# Editing a minibinder against a universal stress protein

The target is a nucleotide-binding universal stress protein of the UspA family, from Rhodobacterales.

Target sequence: MTGKIIVATDGSATGNRAVDFAAALSEKFGKDLCVVHVLMYGRPSKEVAKMAESEGIVLPVAPDDATRQSAFSMRFPSAADEVSMAKAISALGDRIAEHAKQRAQDAGARNVTIQMCAGDIADEILDVAEAEKADVLVLGRRGLGRVREVLLGSVSQKVLHNADCTVVIVP

Starting binder sequence: MSERRRRAIERFRELARKFRRKKLTSSEYREALKYLSNPEDFELFKDVFPDPDDFFAFLLLVIEVARREERQ

Structure prediction before any mutation:
């Protein structure tokens, strides 16, 4: 095992469990840990909503965002509204990633870094795994997309089908 | 359209190409932010991206780089 351990998180409870597992691997094997967060918006998890409230980050709420497939397909009334949404997503993403980094460090992870990404969630995660020469990529079973799934989330399925490294799915 | 605006759009196209190849520097993200801060030209810059989803991903990273520099 010569590469890094990578964990992708959306700040949800499942994402946090993935971070804990990845941190344990980092500590046990003495391997650097990279935390990946793909910036996106939509209906936040309870954990992310609480974080936004405690940090004073106000997310614009569209009444029917649950029907949209991608945040990037939203139509905005003005440039100012589009920029404001991007600022809120970025601010929340920074807090999610820093919280995950702190959580991993507290669990003994080695040399924790952050990669902030934007775009297709699975594609961005796969690109980081390739660029960082990942030995292990850790994901939550669910919580990386907007679709409620009973078994394996769509992001996790796409990553499993396309990754060239060991993938660990954390329930 | 003024010559200054034309030059800005042509420069922005170059930044967009570099973004797609994942070769933008932090200073080039800051340059992009300056263009996107002018509301009169925003739609012209957005139209450089054929896919609006790619534009929004670019906008997110432009803002993320700016925010990261404020923290340091």
């Amino acid at each position: 095992m010569t590469g890094k351990i990578i964990v992708a998180t959306d700040g949800s409870a499942t994402g946090n469990r993935a971070v804990d597992f990845a941190a344990a691997l980092s500590e046990k094997f003495g391997k650097d840990l990279c935390v990946v967060h793909v910036l996106m918006y939509g209906r936040p998890s309870k954990e992310v909503a609480k974080m936004a409230e405690s940090e004073g980050i106000v997310l614009p709420v569209a009444p029917d965002d649950a029907t949209r497939q991608s945040a990037f397909s939203m139509r905005f009334p003005s440039a100012a509204d589009e920029v404001s949404m991007a600022k809120a997503i970025s601010a929340l993403g920074d807090r999610i990633a820093e919280h995950a980094k702190q959580r991993a460090q507290d669990a003994g992870a080695r040399n924790v870094t952050i990669q902030m990404c934007a775009g297709d969630i699975a594609d961005e995660i796969l690109d980081v795994a390739e660029a960082e020469k990942a030995d292990v990529l850790v994901l939550g079973r669910r919580g990386l997309g907007r679709v409620r799934e009973v078994l394996l989330g769509s992001v996790s399925q796409k990553v499993l089908h396309n990754a060239d490294c060991t993938v660990v799915i954390v329930p | 359209m003024s010559e200054r605006r034309r030059r800005a759009i042509e420069r922005f196209r170059e930044l967009a190409r570099k973004f797609r190849r994942k070769k933008l520097t932090s200073s080039e993200y800051r340059e992009a932010l300056k263009y996107l801060s002018n509301p009169e030209d925003f739609e012209l810059f957005k139209d450089v991206f054929p896919d609006p989803d790619d534009f929004f991903a670019f906008l997110l990273l432009v803002i993320e780089v700016a925010r990261r520099e404020e923290r340091q």

Nothing here is measured in a lab: the structures are computed, and each effect is called from a model's prediction of the interface.

Round 1. The predicted verdict on the binder edits K22->H, D53->I and R71->H is greatly reduced binding. Loop residue K22 forms salt bridges with target E124 and D127, which histidine only grazes. On helix 4, D53 packs against target F72 and hydrogen bonds to S73, whereas I53 lies against target Y41, R68 and Q69. Position 71 goes from a faint touch on target E98 to no steady contact. The lost polar contacts may matter, but no single edit can be blamed. The starting binder remains the working design.

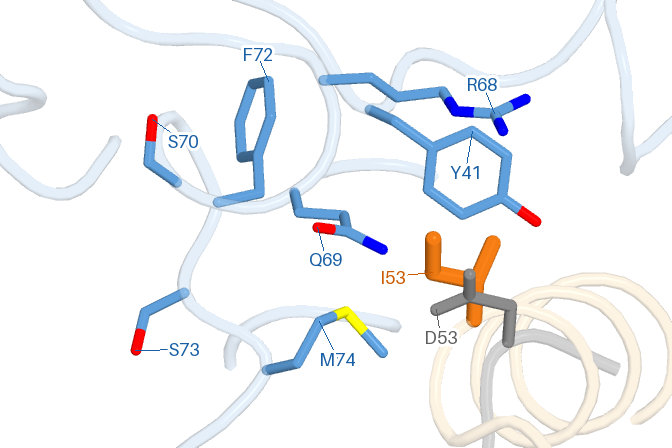
D53->I near target Y41, F72 and S73, with the old side chain gray, the new one orange and target residues blue. Here and below, any dashes link polar atoms that lie close in one sampled model; the text follows the consensus of the predictions, so the two can differ.

Round 2. After K22->H alone, the predicted affinity for the target is about the same. The mostly neutral histidine gives up the salt bridges to target E124 and D127, and binder D53 loses its hydrogen bond to the backbone of target S73. Those salt bridges appear dispensable, which suggests that round 1's loss involves the other edits. The working design keeps K22.

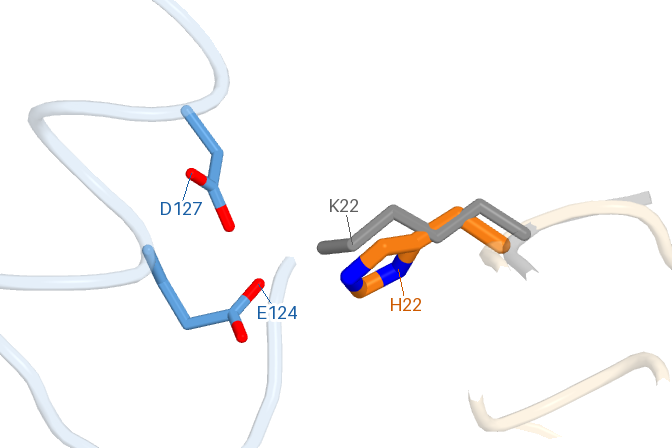
K22->H beside target E124 and D127.

Round 3. As a result of F56->M, affinity toward the target is predicted to be lost to a clear degree. From helix 4, F56 packs against target F72, F76, E82, A86 and I89, while methionine reaches only target Y41. Binder D53 and L60 also lose their packing on target F72. A broad, rigid ring probably fills this largely hydrophobic patch better than a slim, flexible chain. F56 stays.

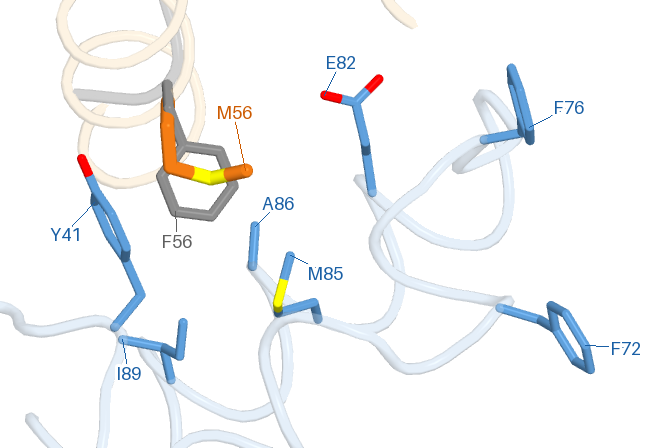
F56->M among target Y41, F72, F76, A86 and I89.

Round 4. If the binder takes on L59->N, its engagement with the target is expected to be severely impaired. L59, on helix 4, rests against E82, V83 and A86 of a target helix, and with asparagine the model cannot place the binder reliably. Burying a polar amide against this nonpolar surface is a likely cost, as is asparagine's poor fit to helices. L59 stays.

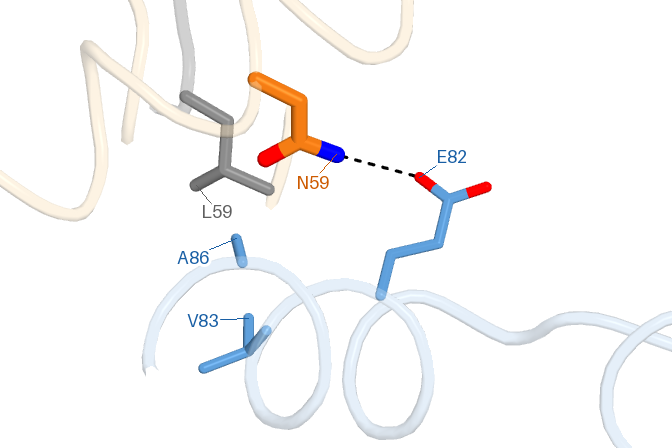
L59->N facing target E82, V83 and A86.

Round 5. Flag on K46->R, R67->T and R71->E: a large predicted affinity loss. In the working design, K46 on helix 3 pairs with target E82, R67 packs on target A91 and pairs with D94, and R71 brushes target E98. The variant has no dependable bound structure. Removing two positive charges and adding a negative one near acidic target residues is a plausible cause, though the edits are not separated. None is kept.

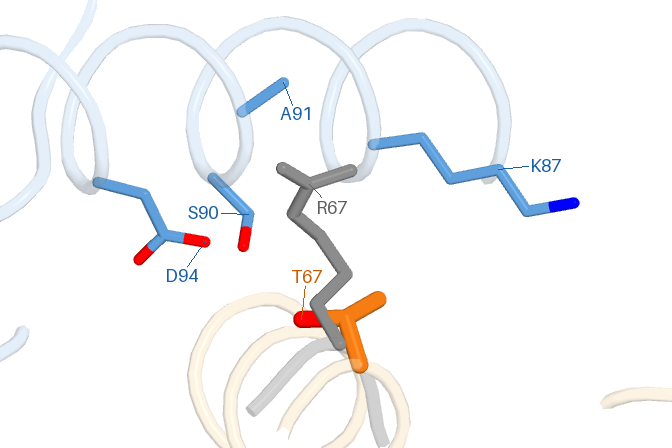
R67->T near target A91 and D94, with the variant laid onto the working design's pose.

Round 6. The computed verdict on K46->H, L59->I and R67->I is sharply reduced binding. The edits remove the charges that pair with target E82 and D94, and put a side chain that branches close to the backbone where leucine meets target V83 and A86. Any of these could contribute, and the predicted placement is too uncertain to tell which. The working design is unchanged.

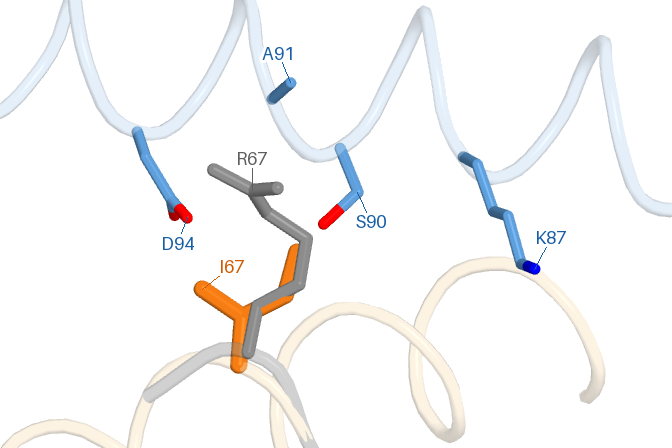
R67->I near target A91 and D94, with the variant overlaid on the working design's pose.

Round 7. After K22->A, D53->E and L60->N, the predicted affinity is far lower. L60, midway along helix 4, packs against target L39, F72, A86, I89 and A118, so asparagine brings a polar group into hydrophobic surroundings. That is a reasonable suspect, since K22's salt bridges seem expendable, but the longer E53 could also disturb the contacts with target S73. No reliable complex emerges, and the edits are dropped.

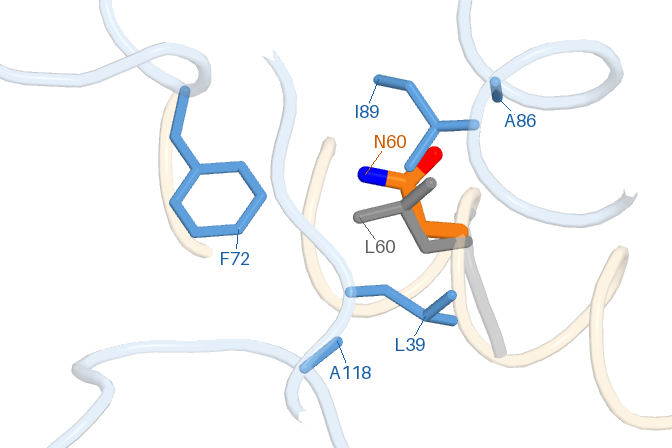
L60->N among target L39, F72, A86, I89 and A118, with the variant laid onto the working design's pose.

Round 8. As a result of F56->E, A57->L and I63->W, much of the modelled affinity is lost. Glutamate replaces the ring that covers target F76 and I89, bringing a negative charge near target E82. The other edits add bulk where A57 meets target A118 and I63 meets target A86 and K87. Repulsion and crowding are both possible, but the model finds no convincing arrangement in which to check them. All three are discarded.

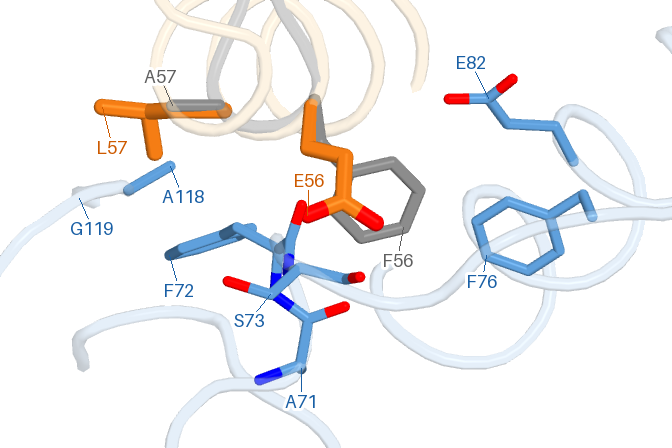
F56->E and A57->L near target F76, E82 and A118, with the variant overlaid on the working design's pose.

Round 9. If the binder takes on L61->F, its predicted engagement with the target is essentially preserved. Phenylalanine packs on target C117 and A118, at the end of a strand, just as leucine does. Binder L60 loses contact with target F72 and A118, and D53 no longer packs on F72. The site seems to accept either hydrophobic side chain, and the working design keeps L61.

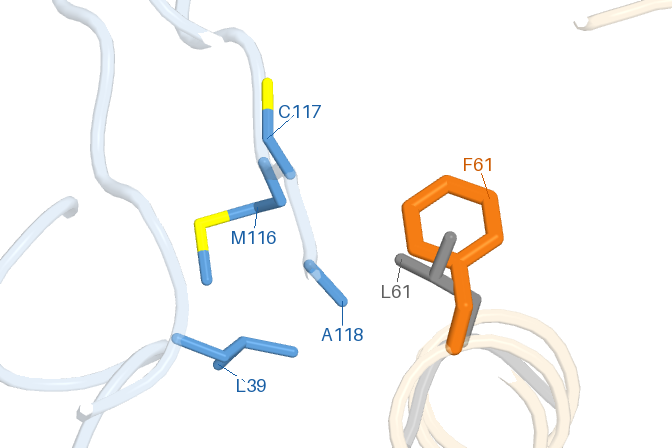
L61->F beside target M116, C117 and A118.

Round 10. Flag on F42->H, D53->R and L60->A: a steep drop in predicted affinity. F42, on helix 3, covers target A79, E82 and V83, and histidine is smaller and more polar. Arginine reverses the charge at position 53, near target F72 and S73, while alanine removes most of the side chain at 60. With no trustworthy placement of the binder, their separate effects are unknown. The set is not kept.

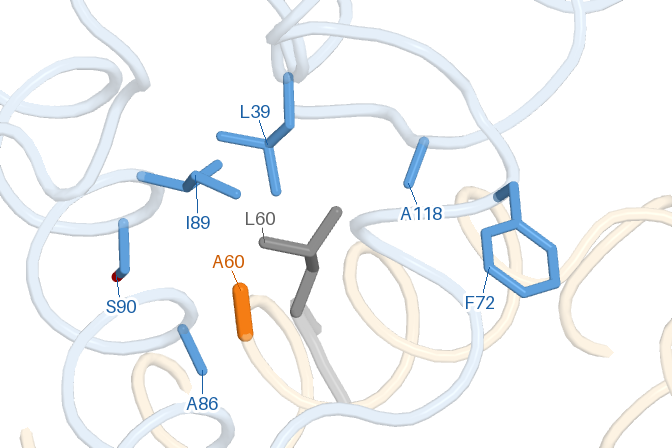
L60->A among target L39, F72, A86, I89 and A118.

Round 11. The predicted verdict on L59->N, L60->A and E64->R is much weaker binding. Both leucines that face target A86 are replaced, along with the glutamate that hydrogen bonds to target S90, and the binder again has no settled position. L59->N does this on its own in round 4, so the result says little about the other two edits. The working design stands.

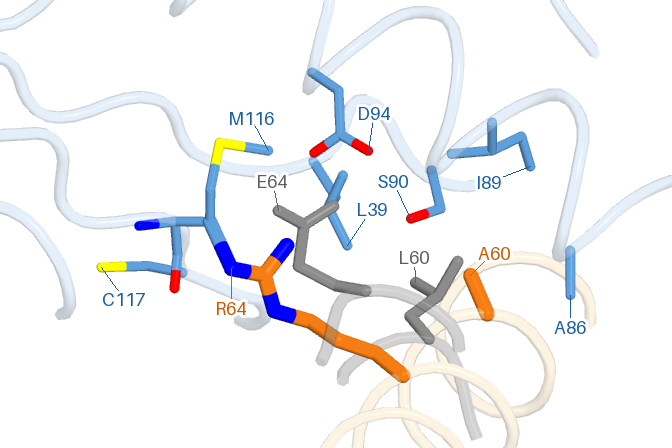
L60->A and E64->R near target A86, I89, S90, D94 and M116.

Round 12. After E64->Y, the predicted affinity for the target is far higher. E64, on helix 4, hydrogen bonds to target S90 and packs on M116, but sits close to the like charge of target D94. Tyrosine packs against both D94 and M116. Binder L60 also gains a backbone hydrogen bond to target S90, and L61 now reaches M116. The gain probably comes from replacing charge repulsion with a broad packing surface. Y64 enters the working design.

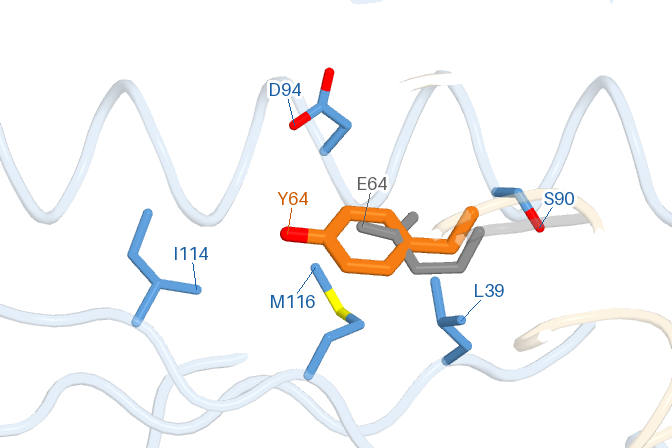
E64->Y near target S90, D94 and M116.

Round 13. As a result of R68->K, computed affinity is neither appreciably gained nor lost. Binder R68, further along helix 4, forms salt bridges with target D94 and E98. The shorter lysine keeps the charge but hardly reaches either residue. As at position 22, these salt bridges seem to add little. R68 stays.

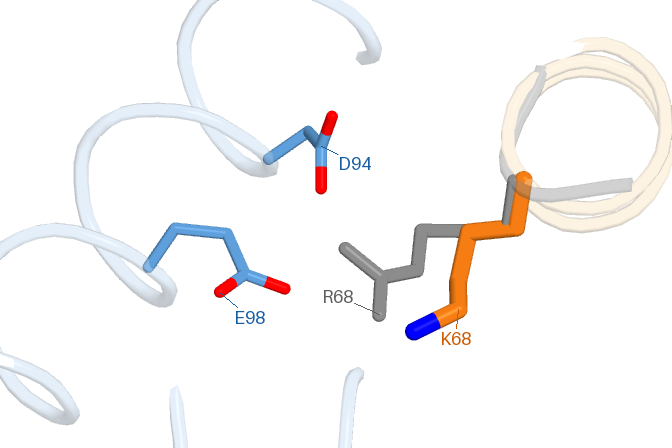
R68->K beside target D94 and E98.

Round 14. If the binder takes on D53->R, L60->A and L61->F, its engagement with the target is predicted to be clearly enhanced. Position 53 trades packing on target F72 for packing on S70, A71 and M74. A60 gives up target L39, I89 and A118 but keeps A86 and the backbone hydrogen bond to S90, while F61 retains target M116, C117 and A118. New packing also appears between binder P52 and target A71, binder F56 and target Y41, and binder K46 and target E82. A smaller residue at 60 may let its neighbors settle differently, but the credit belongs to the combination. R53 and A60 also appear in round 10, there with H42 and without F61 or Y64, so an edit's company matters. All three join the working design.

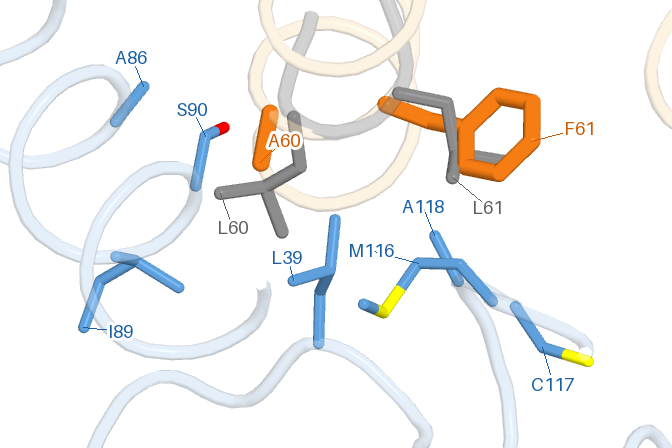
L60->A and L61->F near target L39, A86, S90, M116, C117 and A118.

Round 15. Flag on F55->H: a clear predicted affinity loss. F55, on helix 4, packs against target E82, and histidine hydrogen bonds to it instead. Meanwhile, binder K46, P52 and R53 lose packing on target E82, A71 and S70, respectively. The new bond apparently does not repay the lost packing, even though the partner is a charged residue. F55 stays.

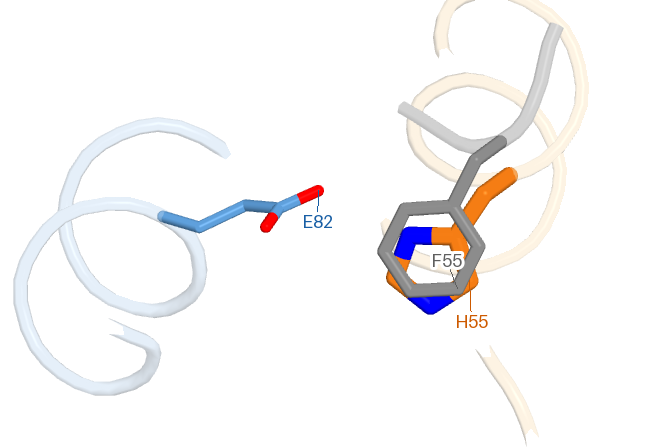
F55->H beside target E82.

Round 16. The modelled verdict on S37->E, F42->H and R67->E is reduced binding. On helix 2, E37 makes a salt bridge with target K87 where serine has no steady contact. H42 keeps target A79 and hydrogen bonds to E82, but lets go of V83. E67 loses the packing on target A91 and the salt bridge with D94, and only skims S90. Binder R68 gains a salt bridge to target E98, yet the new polar contacts seem not to offset what is given up. None of the edits is kept.

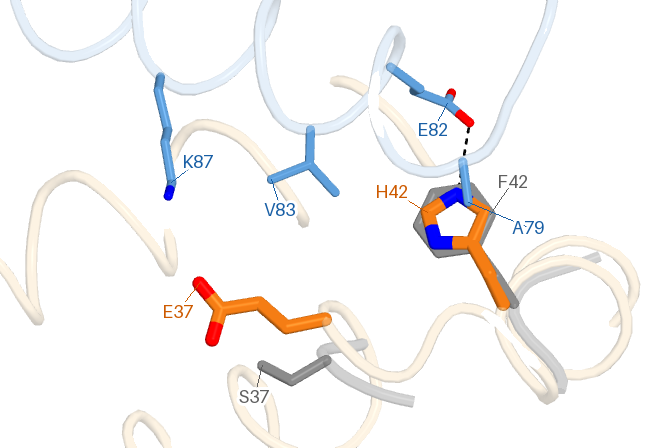
F42->H and S37->E near target A79, E82, V83 and K87.

Round 17. After S26->L, F42->H and A60->I, the predicted affinity is much lower. Position 26, on helix 2, makes no steady target contact before or after. H42 again swaps packing on target E82 and V83 for a hydrogen bond to E82. I60 reaches target L39 and I89 but loses the backbone hydrogen bond to S90, and binder R53 comes away from target S70 and A71. Bulk at 60 may undo the fit of round 14, although the other edits could equally contribute. The working design is retained.

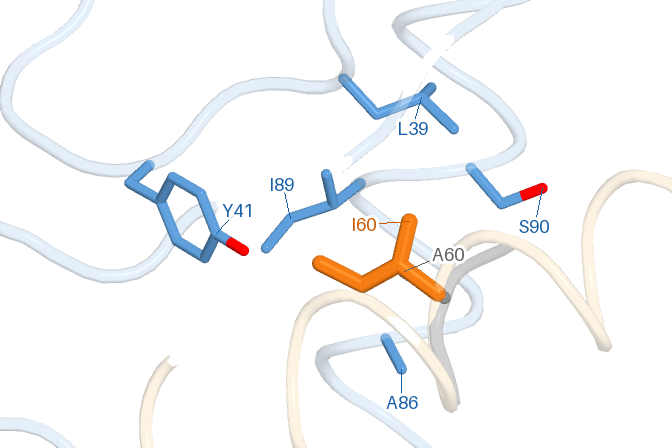
A60->I among target L39, A86, I89 and S90.

Round 18. As a result of K22->N, F61->I and Y64->L, affinity is predicted to be lost by a wide margin. The edits remove the salt bridges to target E124 and D127 and both rings that lie against target M116, leaving no credible bound structure. Given round 2, the rings are the likelier cause, though neither is tested alone here. The edits are not carried forward.

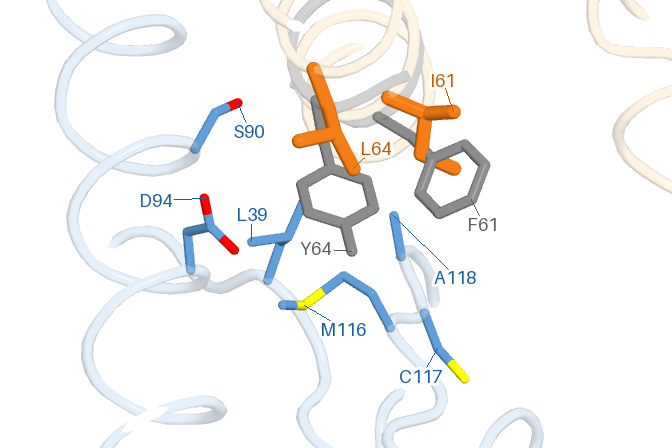
Y64->L and F61->I near target D94, M116, C117 and A118, with the variant laid onto the working design's pose.

The best design overall is the working design from round 14, carrying D53->R, L60->A, L61->F and E64->Y. Its interface is modelled with confidence, and it is predicted to bind far better than the starting binder.

Final binder sequence: MSERRRRAIERFRELARKFRRKKLTSSEYREALKYLSNPEDFELFKDVFPDPRDFFAFLAFVIYVARREERQ

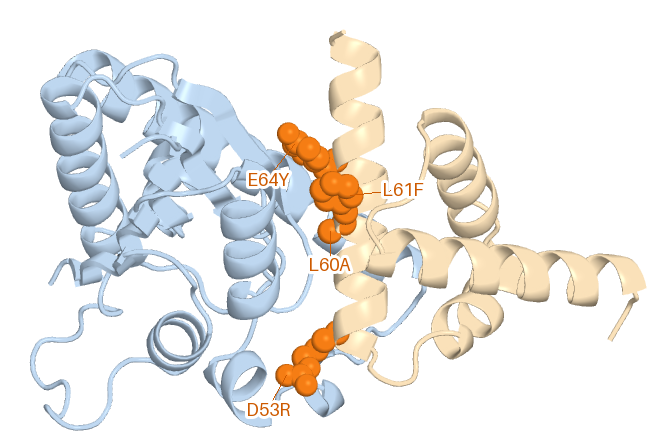
The final complex, with the target pale blue, the binder pale orange and the side chains that differ from the start as orange spheres.

For this target, the predictions favor a largely hydrophobic face on binder helix 4, laid along the target helix from E82 to D94 and reaching M116, C117 and A118. Single edits give the firmest guidance: phenylalanine at binder 55 against target E82, phenylalanine at 56 against target F76, A86 and I89, leucine at 59 against target V83 and A86, and tyrosine at 64 against target D94 and M116. With Y64 present, R53, A60 and F61 are favored as a set. F42 and R67 also seem worth keeping, though they are only ever changed alongside other residues. The salt bridges from binder K22 and R68 appear to matter less.

The predictions argue against placing acidic side chains next to target D94, slimming the ring at binder 56, or making position 59 polar. They also discourage trading a phenylalanine's packing on target E82 for a hydrogen bond.